# Recognition of YhbY by an antibody Fv

The target, the ribosome assembly RNA-binding protein YhbY from Oligoflexus: MKKLTSRQIKYLRGQAHHLNPVVIVGQYGVTEAVLREVETTLNFHELIKVQIRCDDQMEMRDMMDRLTDGVKATLVQVIGHKAVLYRPSAEKKIRIPV

The starting Fv: VH: EVQLVESGGGLVQPGGSLRLSCAASGLTLSNYFMSWVRQAPGKGLEWVSVFYDDDNTNNADSVKGRFTISRDNSKNTLYLQMNSLRAEDTAVYYCARIEEGFSMDVWGQGTTVTVSS VL: DIQMTQSPSSLSASVGDRVTITCRASQSIGYKLNWYQQKPGKAPKLLIYAADNLQSGVPSRFSGSGSGTDFTLTISSLQPEDFAIYYCQEYDSYTITFTFGPGTKVDIK

Predicted starting complex, target first:
Amino acid sequence: MKKLTSRQIKYLRGQAHHLNPVVIVGQYGVTEAVLREVETTLNFHELIKVQIRCDDQMEMRDMMDRLTDGVKATLVQVIGHKAVLYRPSAEKKIRIPV
Amino acid sequence: EVQLVESGGGLVQPGGSLRLSCAASGLTLSNYFMSWVRQAPGKGLEWVSVFYDDDNTNNADSVKGRFTISRDNSKNTLYLQMNSLRAEDTAVYYCARIEEGFSMDVWGQGTTVTVSS
Amino acid sequence: DIQMTQSPSSLSASVGDRVTITCRASQSIGYKLNWYQQKPGKAPKLLIYAADNLQSGVPSRFSGSGSGTDFTLTISSLQPEDFAIYYCQEYDSYTITFTFGPGTKVDIK
């Protein structure tokens, strides 16, 4: 995946503002089941918000790294315990600025 | 250890109001998404309302405009304000914690609401 | 606007039988399907989440499978405590809504 420009990230953050979380990373962390769910959800929506259940800041950062690396997505934003992920699908449903 | 306890059910006339409470122990409600689910006598489960946070809630179409879900973090309690009650709102009302998969992994014992004249 | 069906609506089985219950969604829901058990007068109990993950504390004779529109709950060897009503439940990420299937009653033969 090509790196997103600052303008593209700002656009995606604006698009994500009203999204509700559609995937939850629960008490067992970033498992294969979680990665599978995020993978299929990104294929369908391209831009998603993920809720992370974790109180430890270092563990939460590790989970975010494992999540983005595991599904090859861009981490667009972190808001508290929510991560906004972007990955274009073959359909390119979200049209990002140049 | 983790418990949800519903209260506030009872007998009410059509058009009346009730407020249900769900008191949590062994968990901090503000860390979780929460839901109300009801079950009419002899019927299946019906989702009623979800609370994500103060700005993000949603209701089933059958109760939209009449029911309001809310949470008081200082009391660790979830609420369901039910207005303009109808006979078809008669049910046992459960609160439930939402977890991975948007599954409901912890349920209360339920509180019964009966709407009849 | 996702509709859920379950099949069969009821079944009779003996202790030790292998029981299979199906759930079908009107459109693809990926893996966003959960299974619950409910005994008379009790709250539902989560069995399987995200199609095929066994909830902690649930006996390993329970398993889930499927994706997209067709999902299956299997009880490999039915026990006396497994006679109950079983519900599937989906989450619709478009409408931010939840829908339960109509239930499958499992009775002793």

The site ran from a largely nonpolar stretch, Pro21 to Ile24, to a helix bearing Arg36, Glu37 and Thr41, and also took in Gln27, Gln51 and Arg53. Binder residues are marked HC (heavy chain) or LC (light chain), target residues are unmarked, and each chain is numbered sequentially.

All structures and binding outcomes were computed, not measured. Each mutant was made from, and compared with, the best design so far, called the reference.

## Mutant 1

HC Phe102Ile + LC Tyr91Gly was expected to weaken the complex greatly. HC Phe102 had rested on Val22, Val23 and Ile24, while LC Tyr91 grazed Pro21 and Val22. The mutant could not be placed reliably, perhaps because both rings helped seat the Fv.

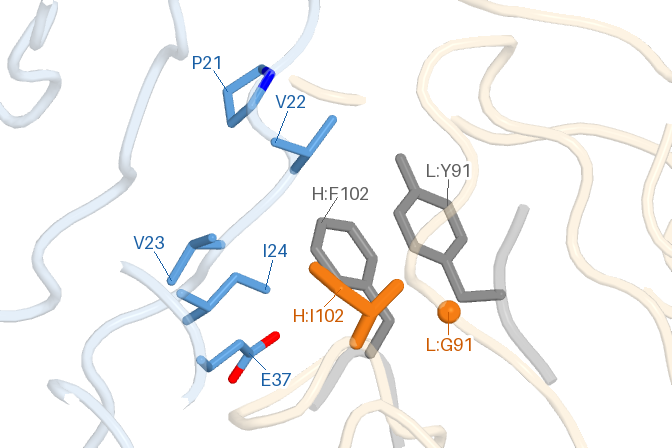
HC Phe102Ile + LC Tyr91Gly beside Pro21 to Ile24, with old side chains gray, new ones orange and target residues blue. The close-ups each come from a single predicted structure, whose polar contacts are dashed; the text goes by what most predictions agree on, which may be fewer bonds.

## Mutant 2

Predicted affinity for LC Lys32Arg + LC Asp92Gly was much improved, and this mutant became the reference. The arginine kept the salt bridge to Glu37 and hydrogen bond to Thr41, adding a bond to the Val22 backbone. LC Tyr91 also engaged Glu37. LC position 92 made no lasting contact either way, although glycine may have relaxed its loop.

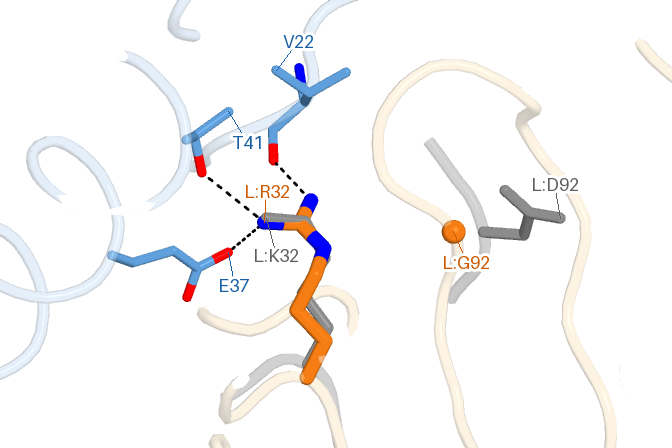
LC Lys32Arg + LC Asp92Gly with Val22, Glu37 and Thr41.

## Mutant 3

With LC Ile96His, the Fv was predicted to bind less strongly. Both side chains lay against Asn20, but LC Tyr91 lost Glu37 and HC Glu100 left Val34. Despite new contacts elsewhere, the polar ring apparently unsettled the fit.

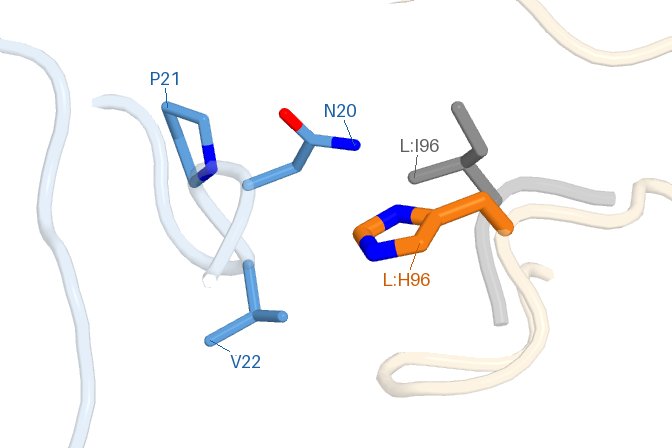
LC Ile96His with Asn20, Pro21 and Val22.

## Mutant 4

HC Glu99Gln + HC Glu100Asn + LC Tyr31Phe + LC Tyr94Gly was expected to weaken the complex severely. No dependable structure emerged. The mutations removed the charge pairing HC Glu99 with Arg53 and the LC Tyr94 ring that lay on Leu19 and His45. Either loss could have contributed.

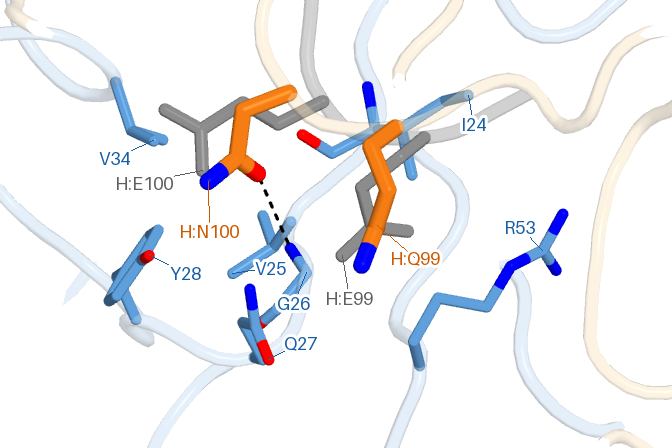
HC Glu99Gln + HC Glu100Asn with Gln27, Val34 and Arg53.

## Mutant 5

Computed affinity for HC Phe102Ala was compromised. Where phenylalanine had covered Val22 to Ile24, alanine only brushed Ile24. This isolated change suggested that the stretch needed a large nonpolar partner.

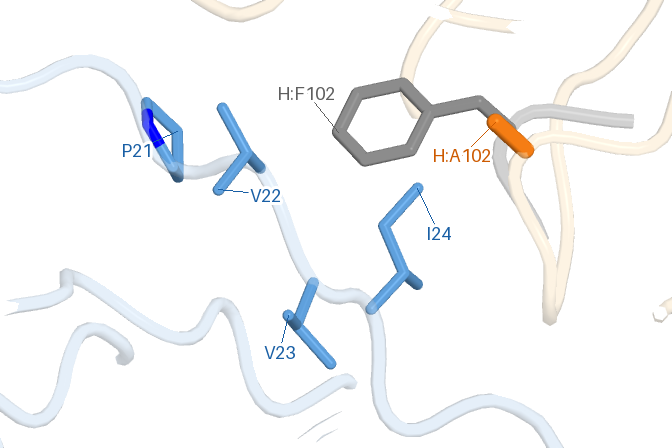
HC Phe102Ala beside Pro21 to Ile24.

## Mutant 6

With HC Tyr32Leu + HC Asp53Asn + LC Tyr31Ile + LC Ile96Leu, the Fv was predicted to bind more strongly, and all four were carried forward. LC Ile31 lay against Glu37, whereas tyrosine had met Arg36. LC Leu96 stayed on Asn20, and HC Tyr52 gained packing and a hydrogen bond with Gln51.

These gains seemingly outweighed losing the HC Tyr32 hydrogen bond to Arg53 and the HC Asp53 salt bridge to Lys82, but no single mutation could be credited.

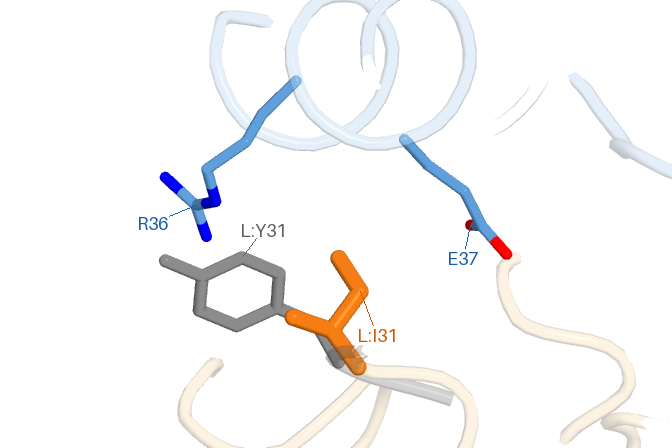
LC Tyr31Ile with Arg36 and Glu37.

## Mutant 7

HC Phe33Tyr + HC Arg97Gln + HC Phe102Met + LC Asn53Tyr was expected to weaken the complex. HC Tyr33 bonded to the Pro21 backbone but left Gln51, and HC Met102 missed Val23. New packing by LC Tyr53 on Ala33 and Arg36 evidently did not compensate.

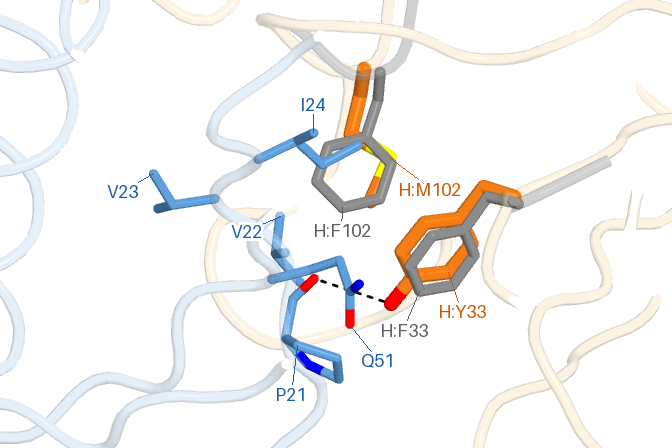
HC Phe33Tyr + HC Phe102Met with Pro21 to Ile24 and Gln51.

## Mutant 8

Modelled affinity for HC Tyr52Ser + HC Glu99Ile + LC Ile31Tyr + LC Asn53Phe was badly compromised. HC Ser52 lost Gln51, and nonpolar HC Ile99 could keep neither the Arg53 salt bridge nor the bond to the Gln27 backbone. These losses probably outweighed the packing of both new LC rings on Arg36.

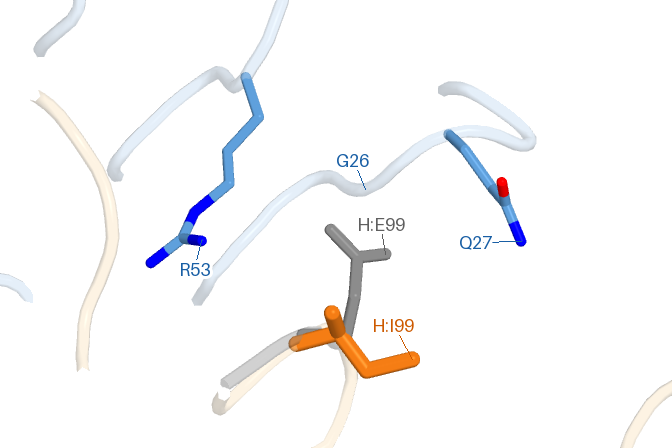
HC Glu99Ile with Gly26, Gln27 and Arg53.

## Mutant 9

Carrying HC Phe33Gln + LC Asn53Phe, the Fv was predicted to bind far less strongly. HC Gln33 traded Pro21 and Gln51 for contact with Ile24 and a hydrogen bond to Arg53, while LC Phe53 spread over Glu32, Ala33 and Arg36. Losing the HC ring was a plausible cause, though not an isolated one.

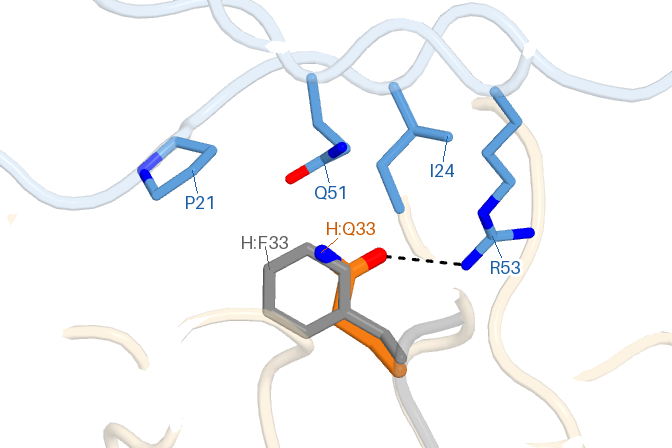
HC Phe33Gln with Pro21, Ile24, Gln51 and Arg53.

## Mutant 10

LC Arg32Lys was expected to strengthen the complex, and it gave the new reference. By this stage the arginine only skimmed Glu37 and Thr41. Lysine restored the Glu37 salt bridge and the hydrogen bonds to Thr41 and the Val22 backbone, so its compact charged tip seemed to fit better. The gain in mutant 2 may therefore have owed something to LC Asp92Gly, although the surroundings had since changed.

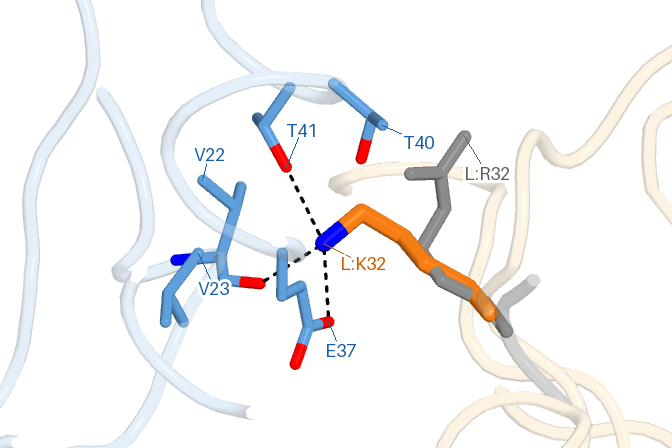
LC Arg32Lys with Val22, Glu37 and Thr41.

## Mutant 11

Predicted affinity for HC Phe33Leu + HC Gly101Ser + HC Asp105Gly + LC Gly30Leu fell sharply. Of the original residues, only HC Phe33 had made firm contact, with Pro21 and Gln51. The mutant's placement was uncertain, leaving the cause unresolved.

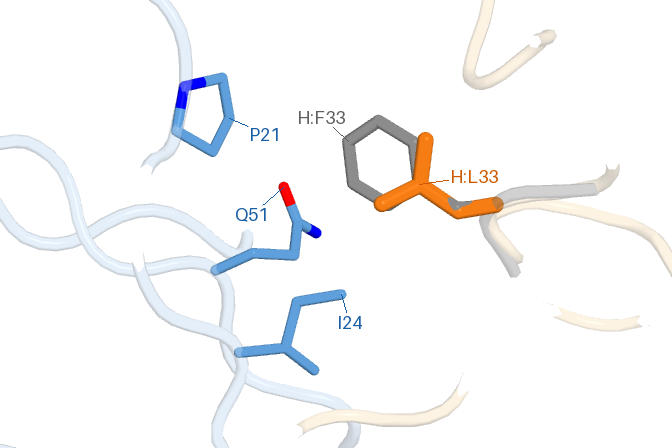
HC Phe33Leu, overlaid on the reference pose, with Pro21, Ile24 and Gln51.

## Mutant 12

With LC Leu96Ser, the Fv was predicted to bind much less strongly. Serine replaced packing against Asn20 with a hydrogen bond, while HC Tyr52 lost Gln51 and HC Asn56 left Pro21. As with histidine earlier, a polar residue here appeared to disturb other contacts.

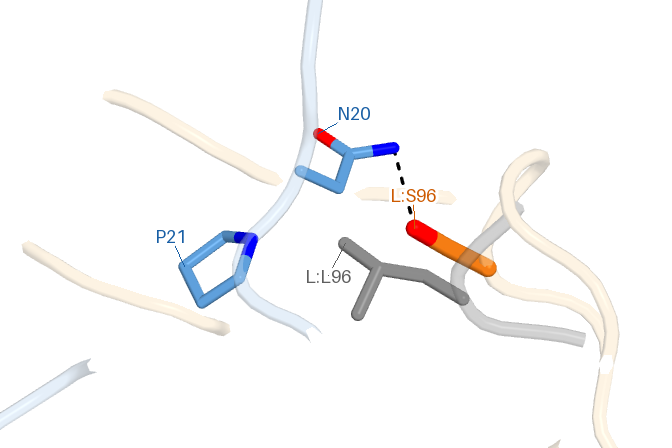
LC Leu96Ser with Asn20 and Pro21.

## Mutant 13

HC Gly101Asn was expected to weaken the complex greatly. Glycine had only grazed Ile24 and Glu37, and the mutant gave no trustworthy model, so contacts did not explain the result. The loop may have lacked room for a side chain or needed glycine's backbone freedom.

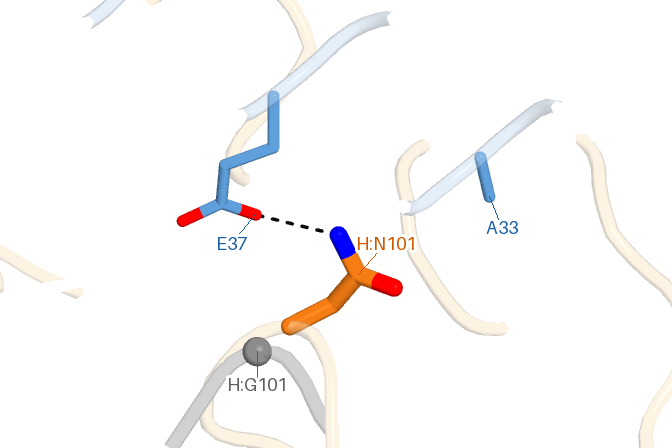
HC Gly101Asn with Ala33 and Glu37.

## Mutant 14

Computed affinity for HC Arg97Thr + LC Lys32Leu was severely compromised. Threonine removed a positive charge near Arg53, in principle a relief. However, leucine forfeited the lysine's polar bonds to Val22, Glu37 and Thr41, and HC Glu99 slipped from Gly26 and Gln27.

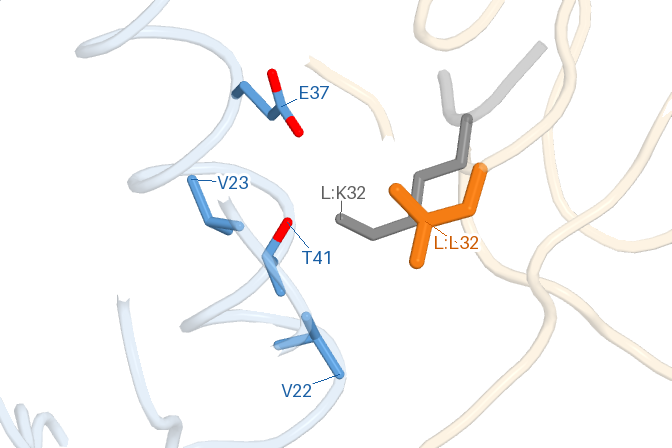
LC Lys32Leu with Val22, Glu37 and Thr41.

## Mutant 15

Given HC Glu100Ala + HC Phe102Met, the Fv was predicted to bind far less strongly. Alanine lost Val34, and methionine kept Val22 and Ile24 but not Pro21 or Val23. As in mutant 7, a flexible chain seemed a poor substitute for the flat ring.

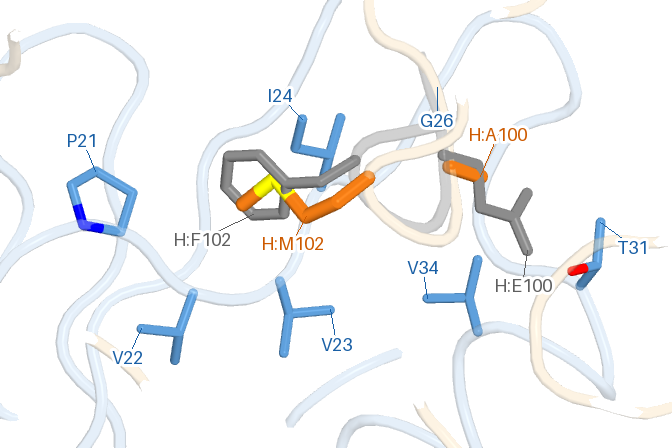
HC Glu100Ala + HC Phe102Met with Pro21 to Ile24 and Val34.

## Mutant 16

HC Leu32Tyr + LC Asp52Leu + LC Asn53His + LC Tyr94Glu was expected to weaken the complex. The first three added contacts with Arg53, Arg36 and Ala33, respectively. LC Glu94, the likeliest liability, gave up the tyrosine's packing on Val22, Thr41 and His45 and its backbone bond to Asn20.

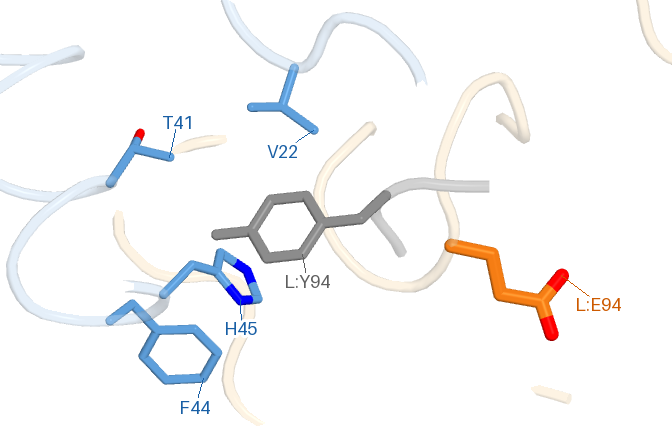
LC Tyr94Glu with Val22, Thr41, Phe44 and His45.

## Mutant 17

Modelled affinity for HC Glu100Ala + LC Lys32Gly dropped steeply. Alanine again lost Val34, and glycine kept none of the lysine's bonds to Val22, Glu37 and Thr41. The two effects could not be separated.

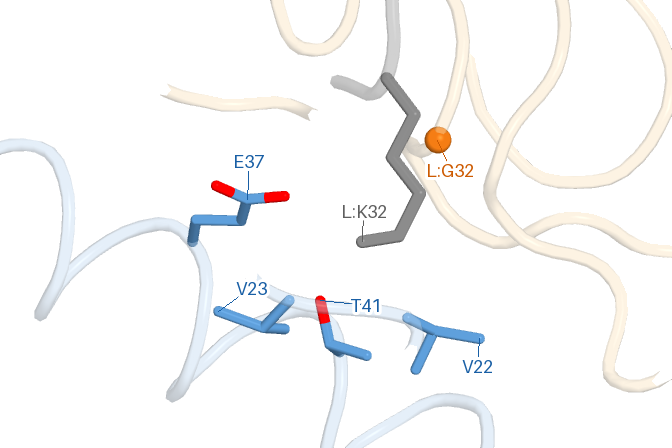
LC Lys32Gly with Val22, Glu37 and Thr41.

## Mutant 18

With LC Ser28Phe, the Fv was predicted to bind about as strongly, and the mutation was not kept. Serine had scarcely reached Phe44, whereas the new ring and LC Tyr94 both settled against it. That extra packing apparently added little.

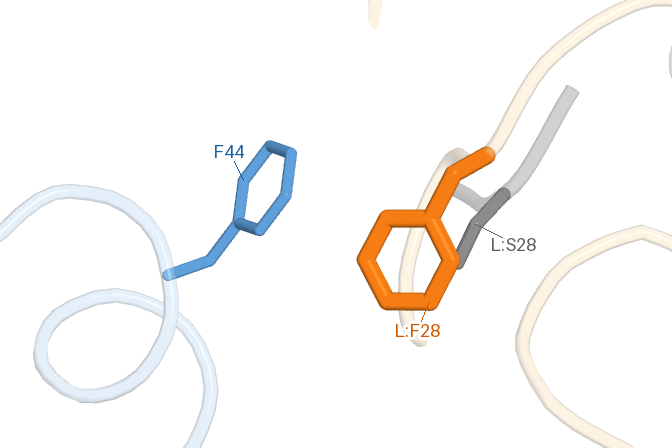
LC Ser28Phe with Phe44.

## The resulting design

Mutant 10 was the best overall, with predicted binding far stronger than at the start. Its net changes were HC Tyr32Leu + HC Asp53Asn + LC Tyr31Ile + LC Asp92Gly + LC Ile96Leu.

Its sequence: VH: EVQLVESGGGLVQPGGSLRLSCAASGLTLSNLFMSWVRQAPGKGLEWVSVFYNDDNTNNADSVKGRFTISRDNSKNTLYLQMNSLRAEDTAVYYCARIEEGFSMDVWGQGTTVTVSS VL: DIQMTQSPSSLSASVGDRVTITCRASQSIGIKLNWYQQKPGKAPKLLIYAADNLQSGVPSRFSGSGSGTDFTLTISSLQPEDFAIYYCQEYGSYTLTFTFGPGTKVDIK

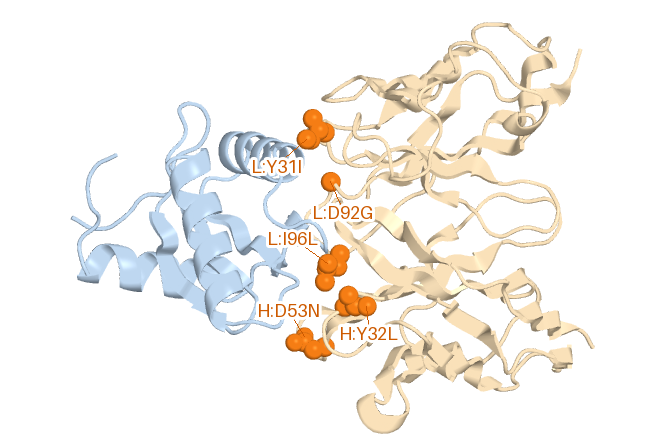
The final complex, with YhbY pale blue, the Fv pale orange and side chains differing from the start as orange spheres.

## What YhbY wants from a binder

The predictions favored aromatic cover of the nonpolar stretch and its surroundings: HC Phe102 over Pro21 to Ile24 and, judging from combined mutations, HC Phe33 on Pro21, HC Tyr52 on Gln51 and LC Tyr94 on Val22 and His45. They also favored matched charges, with LC Lys32 at Glu37 and probably HC Glu99 at Arg53. An aliphatic residue suited LC position 96, and glycine suited HC position 101.

They disfavored shrinking those rings, removing those charges, making LC position 96 polar or enlarging HC Gly101. Every mutant that replaced HC Glu100 or put a ring at LC position 53 also fared worse, though always alongside other changes. New contacts generally did not repay the loss of these established ones.